The target was a nucleotidyltransferase domain-containing protein from Desulfobulbus sp., or possibly one domain of it. Its site combined helix surface with neighboring loops, offering hydrophobic side chains, exposed backbone and several polar groups.

Target sequence: MNDRLLSASGLNVVALDLLRETLAATPMLRRAWLFGSRAKGTARSNSDIDIAVEGLTQSLAVESLRDRLNELPLPYVVDVQSLENIKNAKLSEHISRCGLLLFEGKRDLRDTAV

Starting minibinder, 78 residues: HEEEEEEEEEEYKELLIELIEQFFDMFREQIKNGKDPEEVKDFYTKRLELFLERYGSDEEAKEIKVLAEEMLNKILQQ

Predicted structure:
Amino acid sequence: MNDRLLSASGLNVVALDLLRETLAATPMLRRAWLFGSRAKGTARSNSDIDIAVEGLTQSLAVESLRDRLNELPLPYVVDVQSLENIKNAKLSEHISRCGLLLFEGKRDLRDTAV
Amino acid sequence: HEEEEEEEEEEYKELLIELIEQFFDMFREQIKNGKDPEEVKDFYTKRLELFLERYGSDEEAKEIKVLAEEMLNKILQQ
């Protein structure tokens, strides 16, 4: 469990596990990042869950994942964007700077040494 | 072993209760923010019903079921 995710997002472990369960069941998904207010620690209780995904570039796949995440038994609206398809430079920079890793389908073990 | 499992079940139950309370708090915030009441009710009741299906079926889930049903009824009465 990632303590930074819990402390910054305002999401408890039940909510995070439900999100991860759906993400893990999604073919071709490499990584998912939490961004927006819940990644910055400025979220209110009614804030959306903003997720950027790597590995899904087709709009239908992104839409399908968004629909499945929004059918979870949670009180939150979930927004999903393909990281590869983001054209807004400020948004890409925000995710790079402040994004919290929510899910990773494969891990590069050389990165964990630092 | 069994004492640690009982503590984990109570902690998990408390997290479920937190989520139930969030359903109602967020429902109230959306109404307060001027969202269409019919859409807001539909959104939260559907998800709370899914919550009951997933977490309210077990014998040990009786408190969860009662609380979630109370919140569902409050939402439907709005």

The site centered on the target's Pro73, Leu74 and Pro75, in a loop running on through Tyr76 and Val77. Around them lay a helix bearing Val14, Asp17, Leu18 and Glu21, along with Asn12, Ser45, Asn46 and Asn70. The binder met this surface with its first two helices.

Nothing was tested at the bench: all structures and effects on binding were model predictions. Each design added mutations to the best binder so far, called the template, and was compared with it.

The first design combined F51L and R54V in the binder's second helix. Phe51 had rested on target Pro73, while Arg54 lay against target Leu18 and formed a salt bridge with Glu21. Predicted affinity fell sharply, and the mutations were dropped. The binder could not be placed reliably. Losing a charge pair and an aromatic contact together may have left this helix poorly anchored.

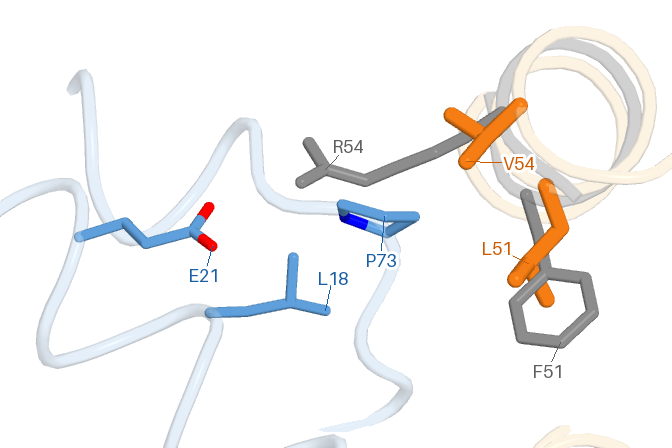
R54V and F51L beside target Leu18, Glu21 and Pro73, with old side chains gray, new ones orange and target residues blue. These views use one predicted model apiece and draw its polar contacts as dashes; the text follows the consensus of the predictions, so the two can differ.

Next, F51L was paired with Q22V, in the first helix, where Gln22 had only grazed target Ser45, Pro75 and Tyr76. Predicted affinity fell, so the template stood. Val22 sat against those residues and target Asn46, but Leu51 hardly reached Pro73, and binder Met26 and Phe43 lost contacts. Leucine may cover a proline less well than a flat aromatic ring does.

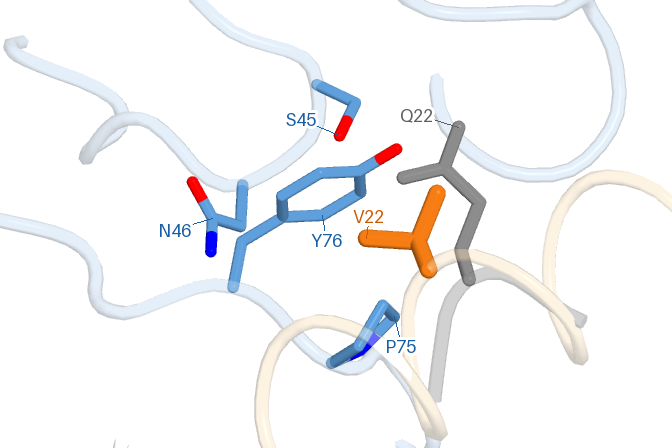
Q22V with target Ser45, Asn46, Pro75 and Tyr76.

F23N and R54Y changed one residue in each helix. Phe23 had covered target Pro73, Leu74 and Pro75, and Arg54 had met target Leu18 and Glu21. The pair lowered predicted affinity and was set aside. Asn23 reached only Pro75, while Tyr54 turned to Pro73, leaving no salt bridge. New hydrogen bonds elsewhere apparently could not make up for the missing charge pair and hydrophobic cover.

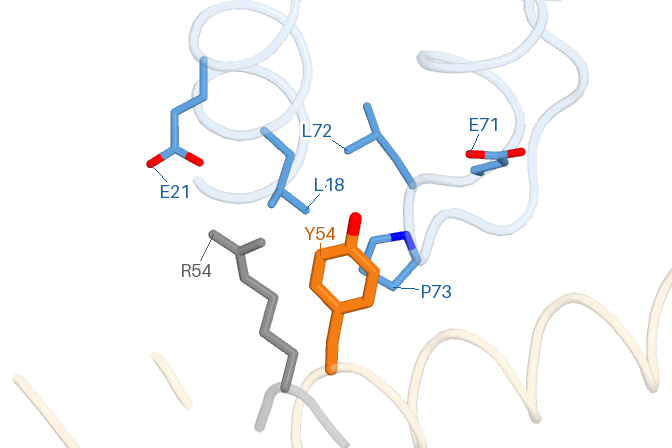
R54Y with target Leu18, Glu21, Glu71, Leu72 and Pro73.

L15G and F23M both lay in the first helix. Leu15 had touched target Asn12 and Val14, with a backbone hydrogen bond to Asn12, and Phe23 had spanned target Pro73 to Pro75. Predicted affinity rose, and this design became the template. Gly15 kept the backbone bond and Met23 covered the same loop. Binder Tyr12 gained contact with target Asp17 and binder Gln22 bonded to target Tyr76, although binder Arg47 lost some hydrogen bonds. Less bulk and a more flexible side chain may have let the helix settle better, but neither mutation could be credited alone.

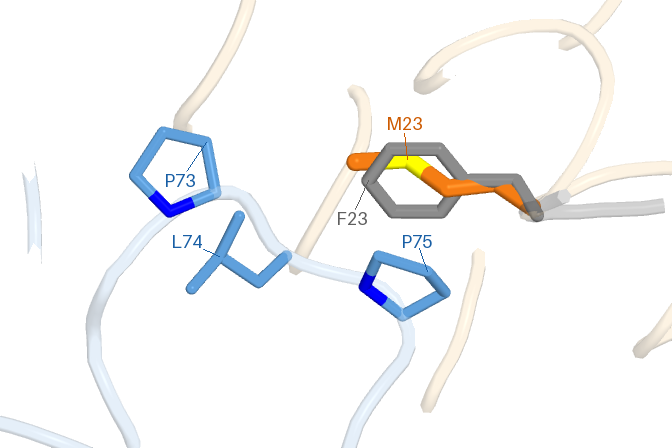
F23M with target Pro73, Leu74 and Pro75.

On this template came Y12H and R47T. Tyr12 had lain against target Val14 and Asp17, and Arg47 had hydrogen-bonded to the backbone of target Asn70 and Leu74. A steep fall in predicted affinity ruled the pair out. No dependable binding pose emerged. Threonine was probably too short to reach the backbone carbonyls, though the histidine may also have contributed.

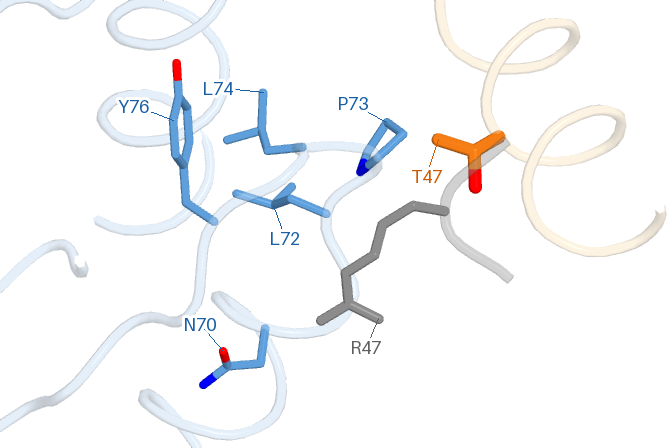
R47T with target Asn70, Leu72, Pro73, Leu74 and Tyr76.

R47E and R54W replaced two binder arginines, the first bonded to the target's loop backbone and the second paired with target Glu21. Predicted affinity fell a long way, and neither was kept. The binder's position was again uncertain. Glutamate cannot donate hydrogen bonds to carbonyls and tryptophan cannot form a salt bridge, so both polar anchors were probably gone.

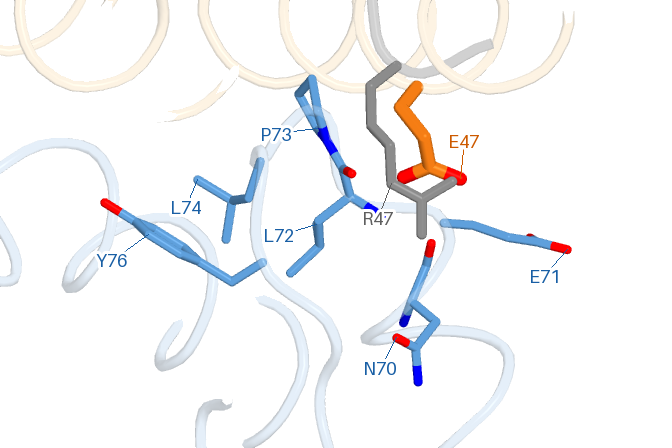
R47E, with the variant laid onto the earlier design's pose, beside target Asn70 through Leu74 and Tyr76.

E18Q and Q22E exchanged an acid and an amide along the first helix. Glu18 had hydrogen-bonded to target Asn12, and Gln22 to target Tyr76. Predicted affinity held about level, and the template stayed. Both bonds survived, suggesting that these contacts depended on a polar group of the right reach more than on charge.

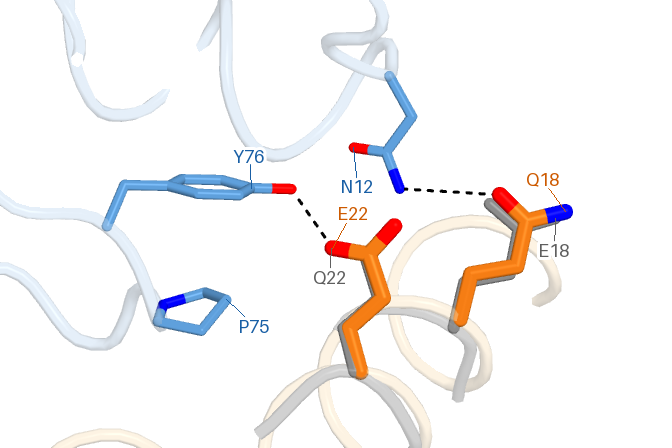
Q22E and E18Q with target Asn12, Pro75 and Tyr76.

Y12F and Y55M replaced two binder tyrosines. Tyr12 had touched target Val14 and Asp17, whereas Tyr55 only brushed target Val14, Leu18 and Pro73. The fall in predicted affinity was large, and the design was discarded. Phe12 kept Val14 but lost Asp17, and Met55 made no lasting contact. These modest changes did not readily explain so large an effect.

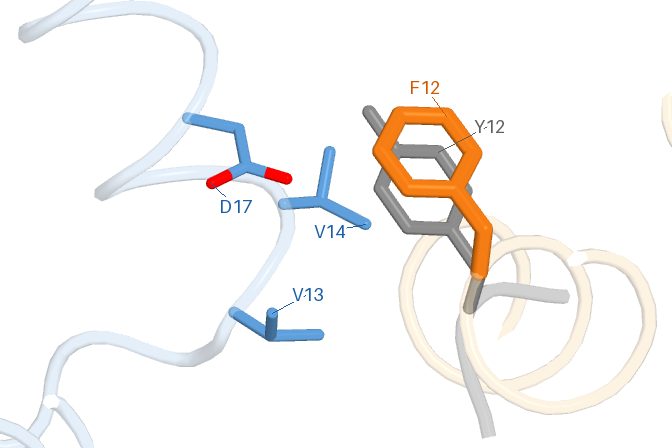
Y12F with target Val13, Val14 and Asp17.

L19V and M23K altered the middle of the interface, where Leu19 had bridged target Val14 and Leu74 and Met23 had covered target Pro73 to Pro75. Predicted affinity fell heavily, leaving the template in place. The model found no convincing arrangement for the complex. Burying lysine's charge against a hydrophobic loop was a plausible cause, perhaps compounded by the shorter valine.

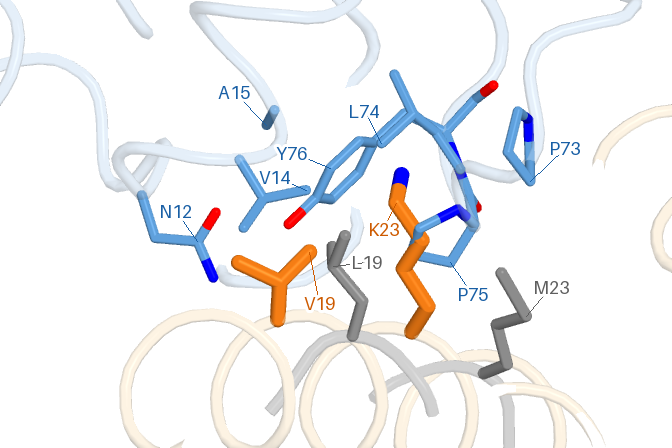
M23K and L19V, with the variant laid onto the earlier design's pose, beside target Asn12, Val14, Ala15 and Pro73 through Tyr76.

F51M and Y55A changed residues a helical turn apart. Phe51 had sat on target Pro73, with Tyr55 skimming target Val14, Leu18 and Pro73. This pair brought a large fall in predicted affinity and was not retained. Met51 still met Pro73, but Ala55 had no stable contact, and binder Met23 and Met26 lost part of their hold. Since both designs lacking Tyr55 fared so poorly, its ring may have supported the interface despite little direct contact, although it was never changed alone.

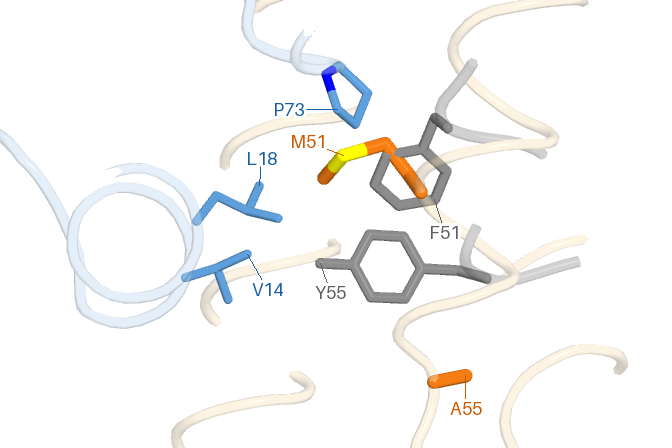
F51M and Y55A with target Val14, Leu18 and Pro73.

Y12H and L19V were then tried together. Tyr12 had contacted target Val14 and Asp17, and Leu19 target Val14 and Leu74. Predicted affinity fell, and the template was unchanged. His12 lost Asp17, while Val19 kept both partners, perhaps less snugly. The milder decline suggested that R47T and M23K had driven much of the loss in the earlier designs containing these mutations.

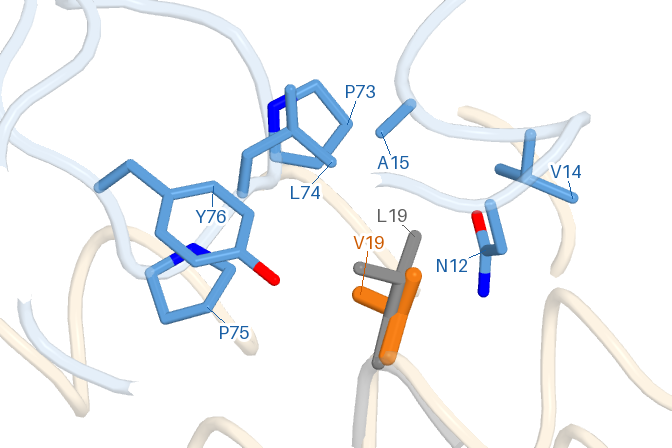
L19V with target Asn12, Val14, Ala15 and Pro73 through Tyr76.

M26N and Q30D lay farther along the first helix. Met26 had leaned on target Asn46, Pro75 and Tyr76, while Gln30 had no consistent partner. With these mutations predicted affinity rose, and both entered the template. Asn26 hydrogen-bonded to target Ser45 and to the backbone of Ser45 and Pro75, and Asp30 bonded to target Asn46. Short polar side chains appeared to suit this polar edge of the site, though their separate shares were unknown.

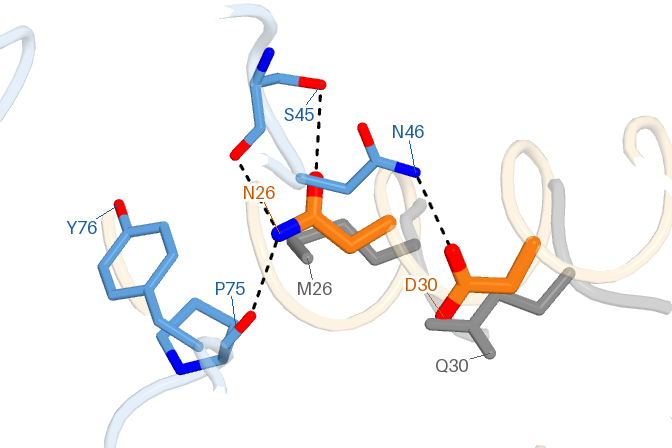
M26N and Q30D with target Ser45, Asn46, Pro75 and Tyr76.

G15R and F51L followed. Gly15 had bonded through its backbone to target Asn12, and Phe51 had rested on target Pro73. The result was a fall in predicted affinity, and neither was carried forward. Arg15 kept the backbone bond and touched target Asn12 and Val13, and Leu51 still met Pro73. However, binder Glu18 lost its bond to Asn12, and binder Leu19 left target Val14. Arginine may have crowded this corner, but F51L had also appeared in earlier declines.

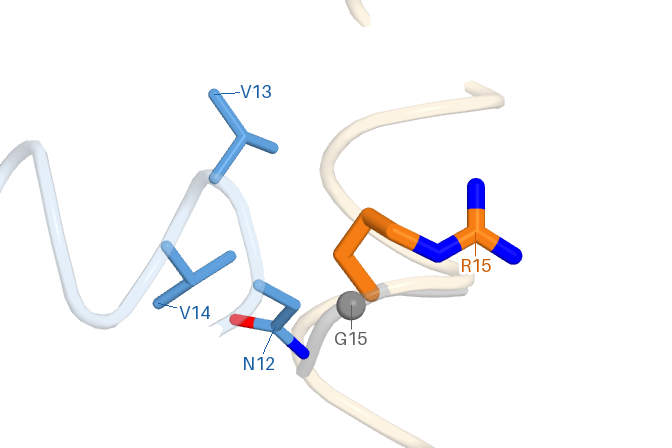
G15R with target Asn12, Val13 and Val14.

Another design carried L19K and R47P. Leu19 had nestled among target Val14, Leu74 and Pro75, and Arg47 had bonded to the backbone of target Asn70, Leu74 and Tyr76. Predicted affinity fell steeply, and the pair was rejected. The binder adopted a different pose, with Lys19 bonded to the Asn70 backbone and Pro47 against target Leu72. The shift probably reflected a charge in a hydrophobic position, together with a proline that could donate no hydrogen bonds and might distort the helix.

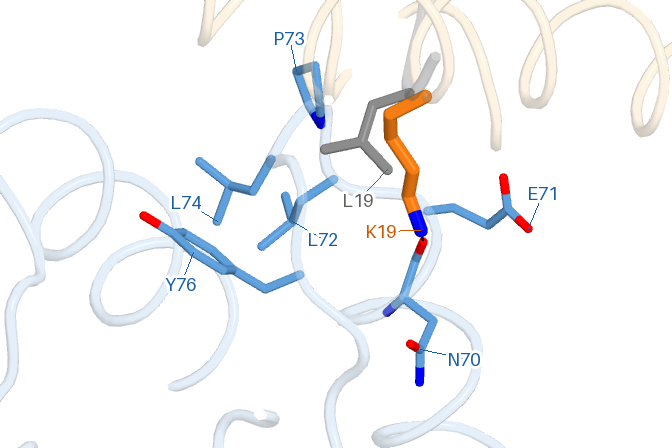
L19K, with the old binder laid onto the new pose, beside target Asn70 through Leu74 and Tyr76.

Y44F and R47K changed the second helix, where Tyr44 had touched target Pro75 and Arg47 had held the target's loop backbone. Predicted affinity was essentially unchanged, as was the template. Phe44 still met Pro75, so the hydroxyl seemed dispensable. Lys47 bonded to the backbone of target Asn70, Leu72 and Leu74, suggesting that either long, positively charged donor could serve.

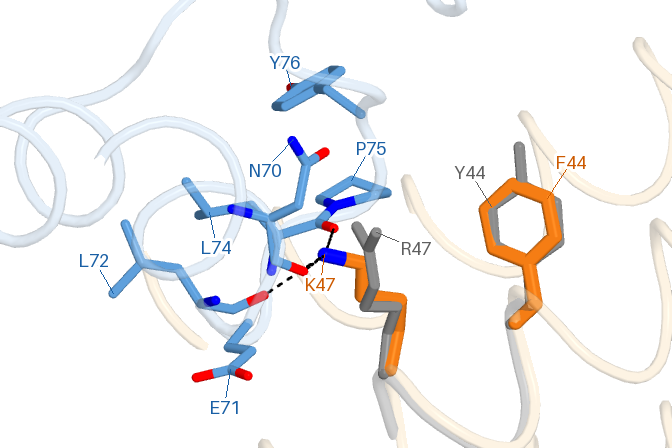
R47K and Y44F with target Asn70, Glu71, Leu72, Leu74, Pro75 and Tyr76.

L19I was combined with E29L. Leu19 had contacted target Val14, Leu74 and Pro75, and Glu29 had lightly touched target Asn46. Predicted affinity scarcely moved, and the mutations were not adopted. Ile19 kept those contacts and added target Asn12, while Leu29 lay against Asn46. Isoleucine probably supplied the same hydrophobic bulk as leucine, and the extra contacts brought no evident gain.

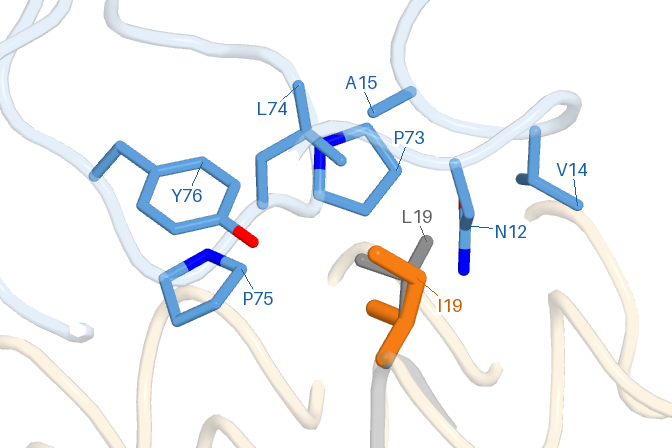
L19I with target Asn12, Val14, Ala15 and Pro73 through Tyr76.

E18Q and R47E were next. Glu18 had bonded to target Asn12, and Arg47 to the backbone of target Asn70, Leu74 and Tyr76. There was a sharp fall in predicted affinity, and the template remained. Gln18 kept its bond, but Glu47 only grazed target Leu72 and Leu74, and binder Asn26 lost its hold on target Ser45 and Asn46. As E18Q had been tolerated before, the likely cause was an acid facing backbone carbonyls.

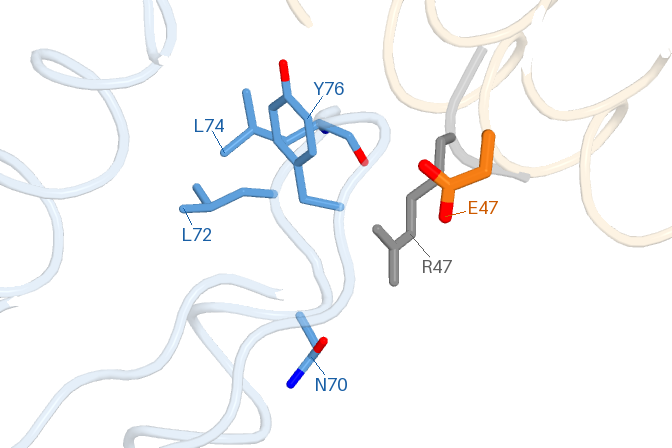
R47E with target Asn70, Leu72, Leu74 and Tyr76.

E11K and L19A both fell in the first helix. Glu11 had just reached target Val13, while Leu19 had filled the space by target Val14, Leu74 and Pro75. Predicted affinity fell, and both were left behind. Lys11 remained peripheral, Ala19 made only faint contact with target Asn12 and Pro75, and binder Asn26 lost its bonds to target Ser45. A gap in the hydrophobic center was the likelier explanation.

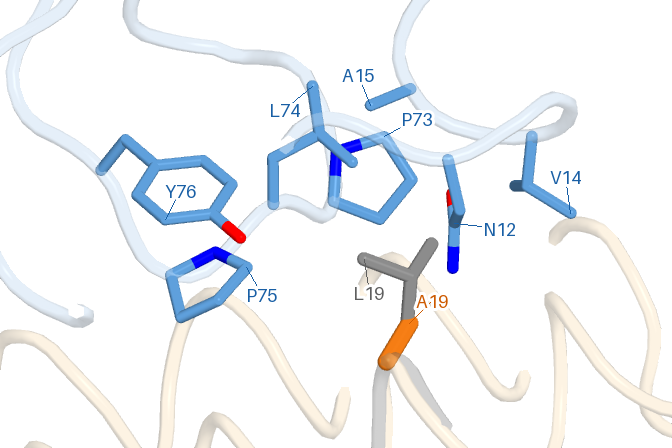
L19A with target Asn12, Val14, Ala15 and Pro73 through Tyr76.

Y12R was paired with F51Y. In this template Tyr12 lay against target Val14 and Asp17 and hydrogen-bonded to the latter, and Phe51 met target Pro73. The pair lowered predicted affinity and was not kept. Tyr51 preserved the proline contact, but Arg12 hardly touched Val14 and formed no salt bridge with Asp17. Tyrosine's combination of ring and hydroxyl probably fitted position 12 better than an opposite charge did.

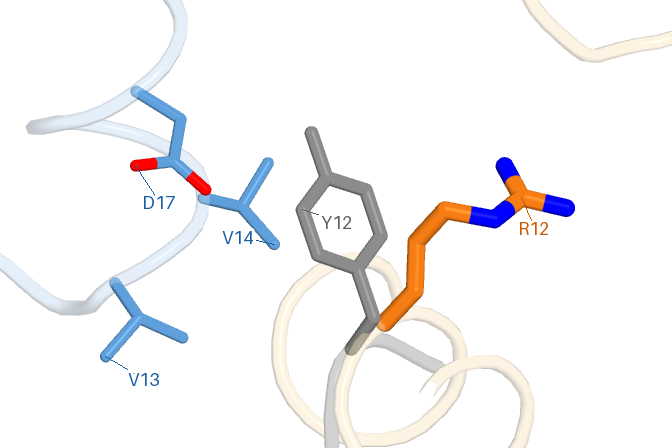
Y12R with target Val13, Val14 and Asp17.

The best design overall carried L15G, F23M, M26N and Q30D. It had a confidently modelled interface and higher predicted affinity than the starting binder.

Final sequence: HEEEEEEEEEEYKEGLIELIEQMFDNFREDIKNGKDPEEVKDFYTKRLELFLERYGSDEEAKEIKVLAEEMLNKILQQ

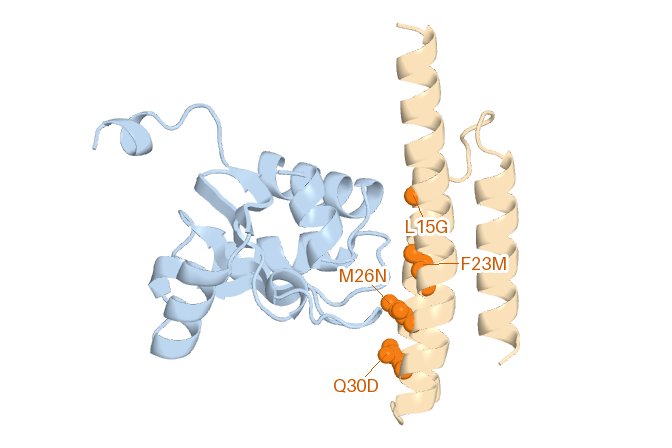
The whole final complex, with the target pale blue, the binder pale orange and side chains that differ from the start as orange spheres.

The predictions favored a hydrophobic center over target Val14 and Pro73 to Pro75: leucine or isoleucine at binder position 19, methionine at 23, an aromatic ring at 44 and phenylalanine at 51. Around it they favored arginine or lysine at binder position 47 for the target's loop backbone, Arg54 for target Glu21, and Tyr12 for target Val14 and Asp17. The binder's Asn26 and Asp30 together suited target Ser45 and Asn46, glycine was sufficient at 15, and positions 18 and 22 accepted glutamate or glutamine.

Because mutations always came in pairs, these preferences were inferences. The predictions argued against lysine or markedly smaller side chains at binder positions 19 and 23, against an acid, threonine or proline at 47, and against replacing the binder's Tyr12, Phe51, Arg54 or even the lightly contacting Tyr55.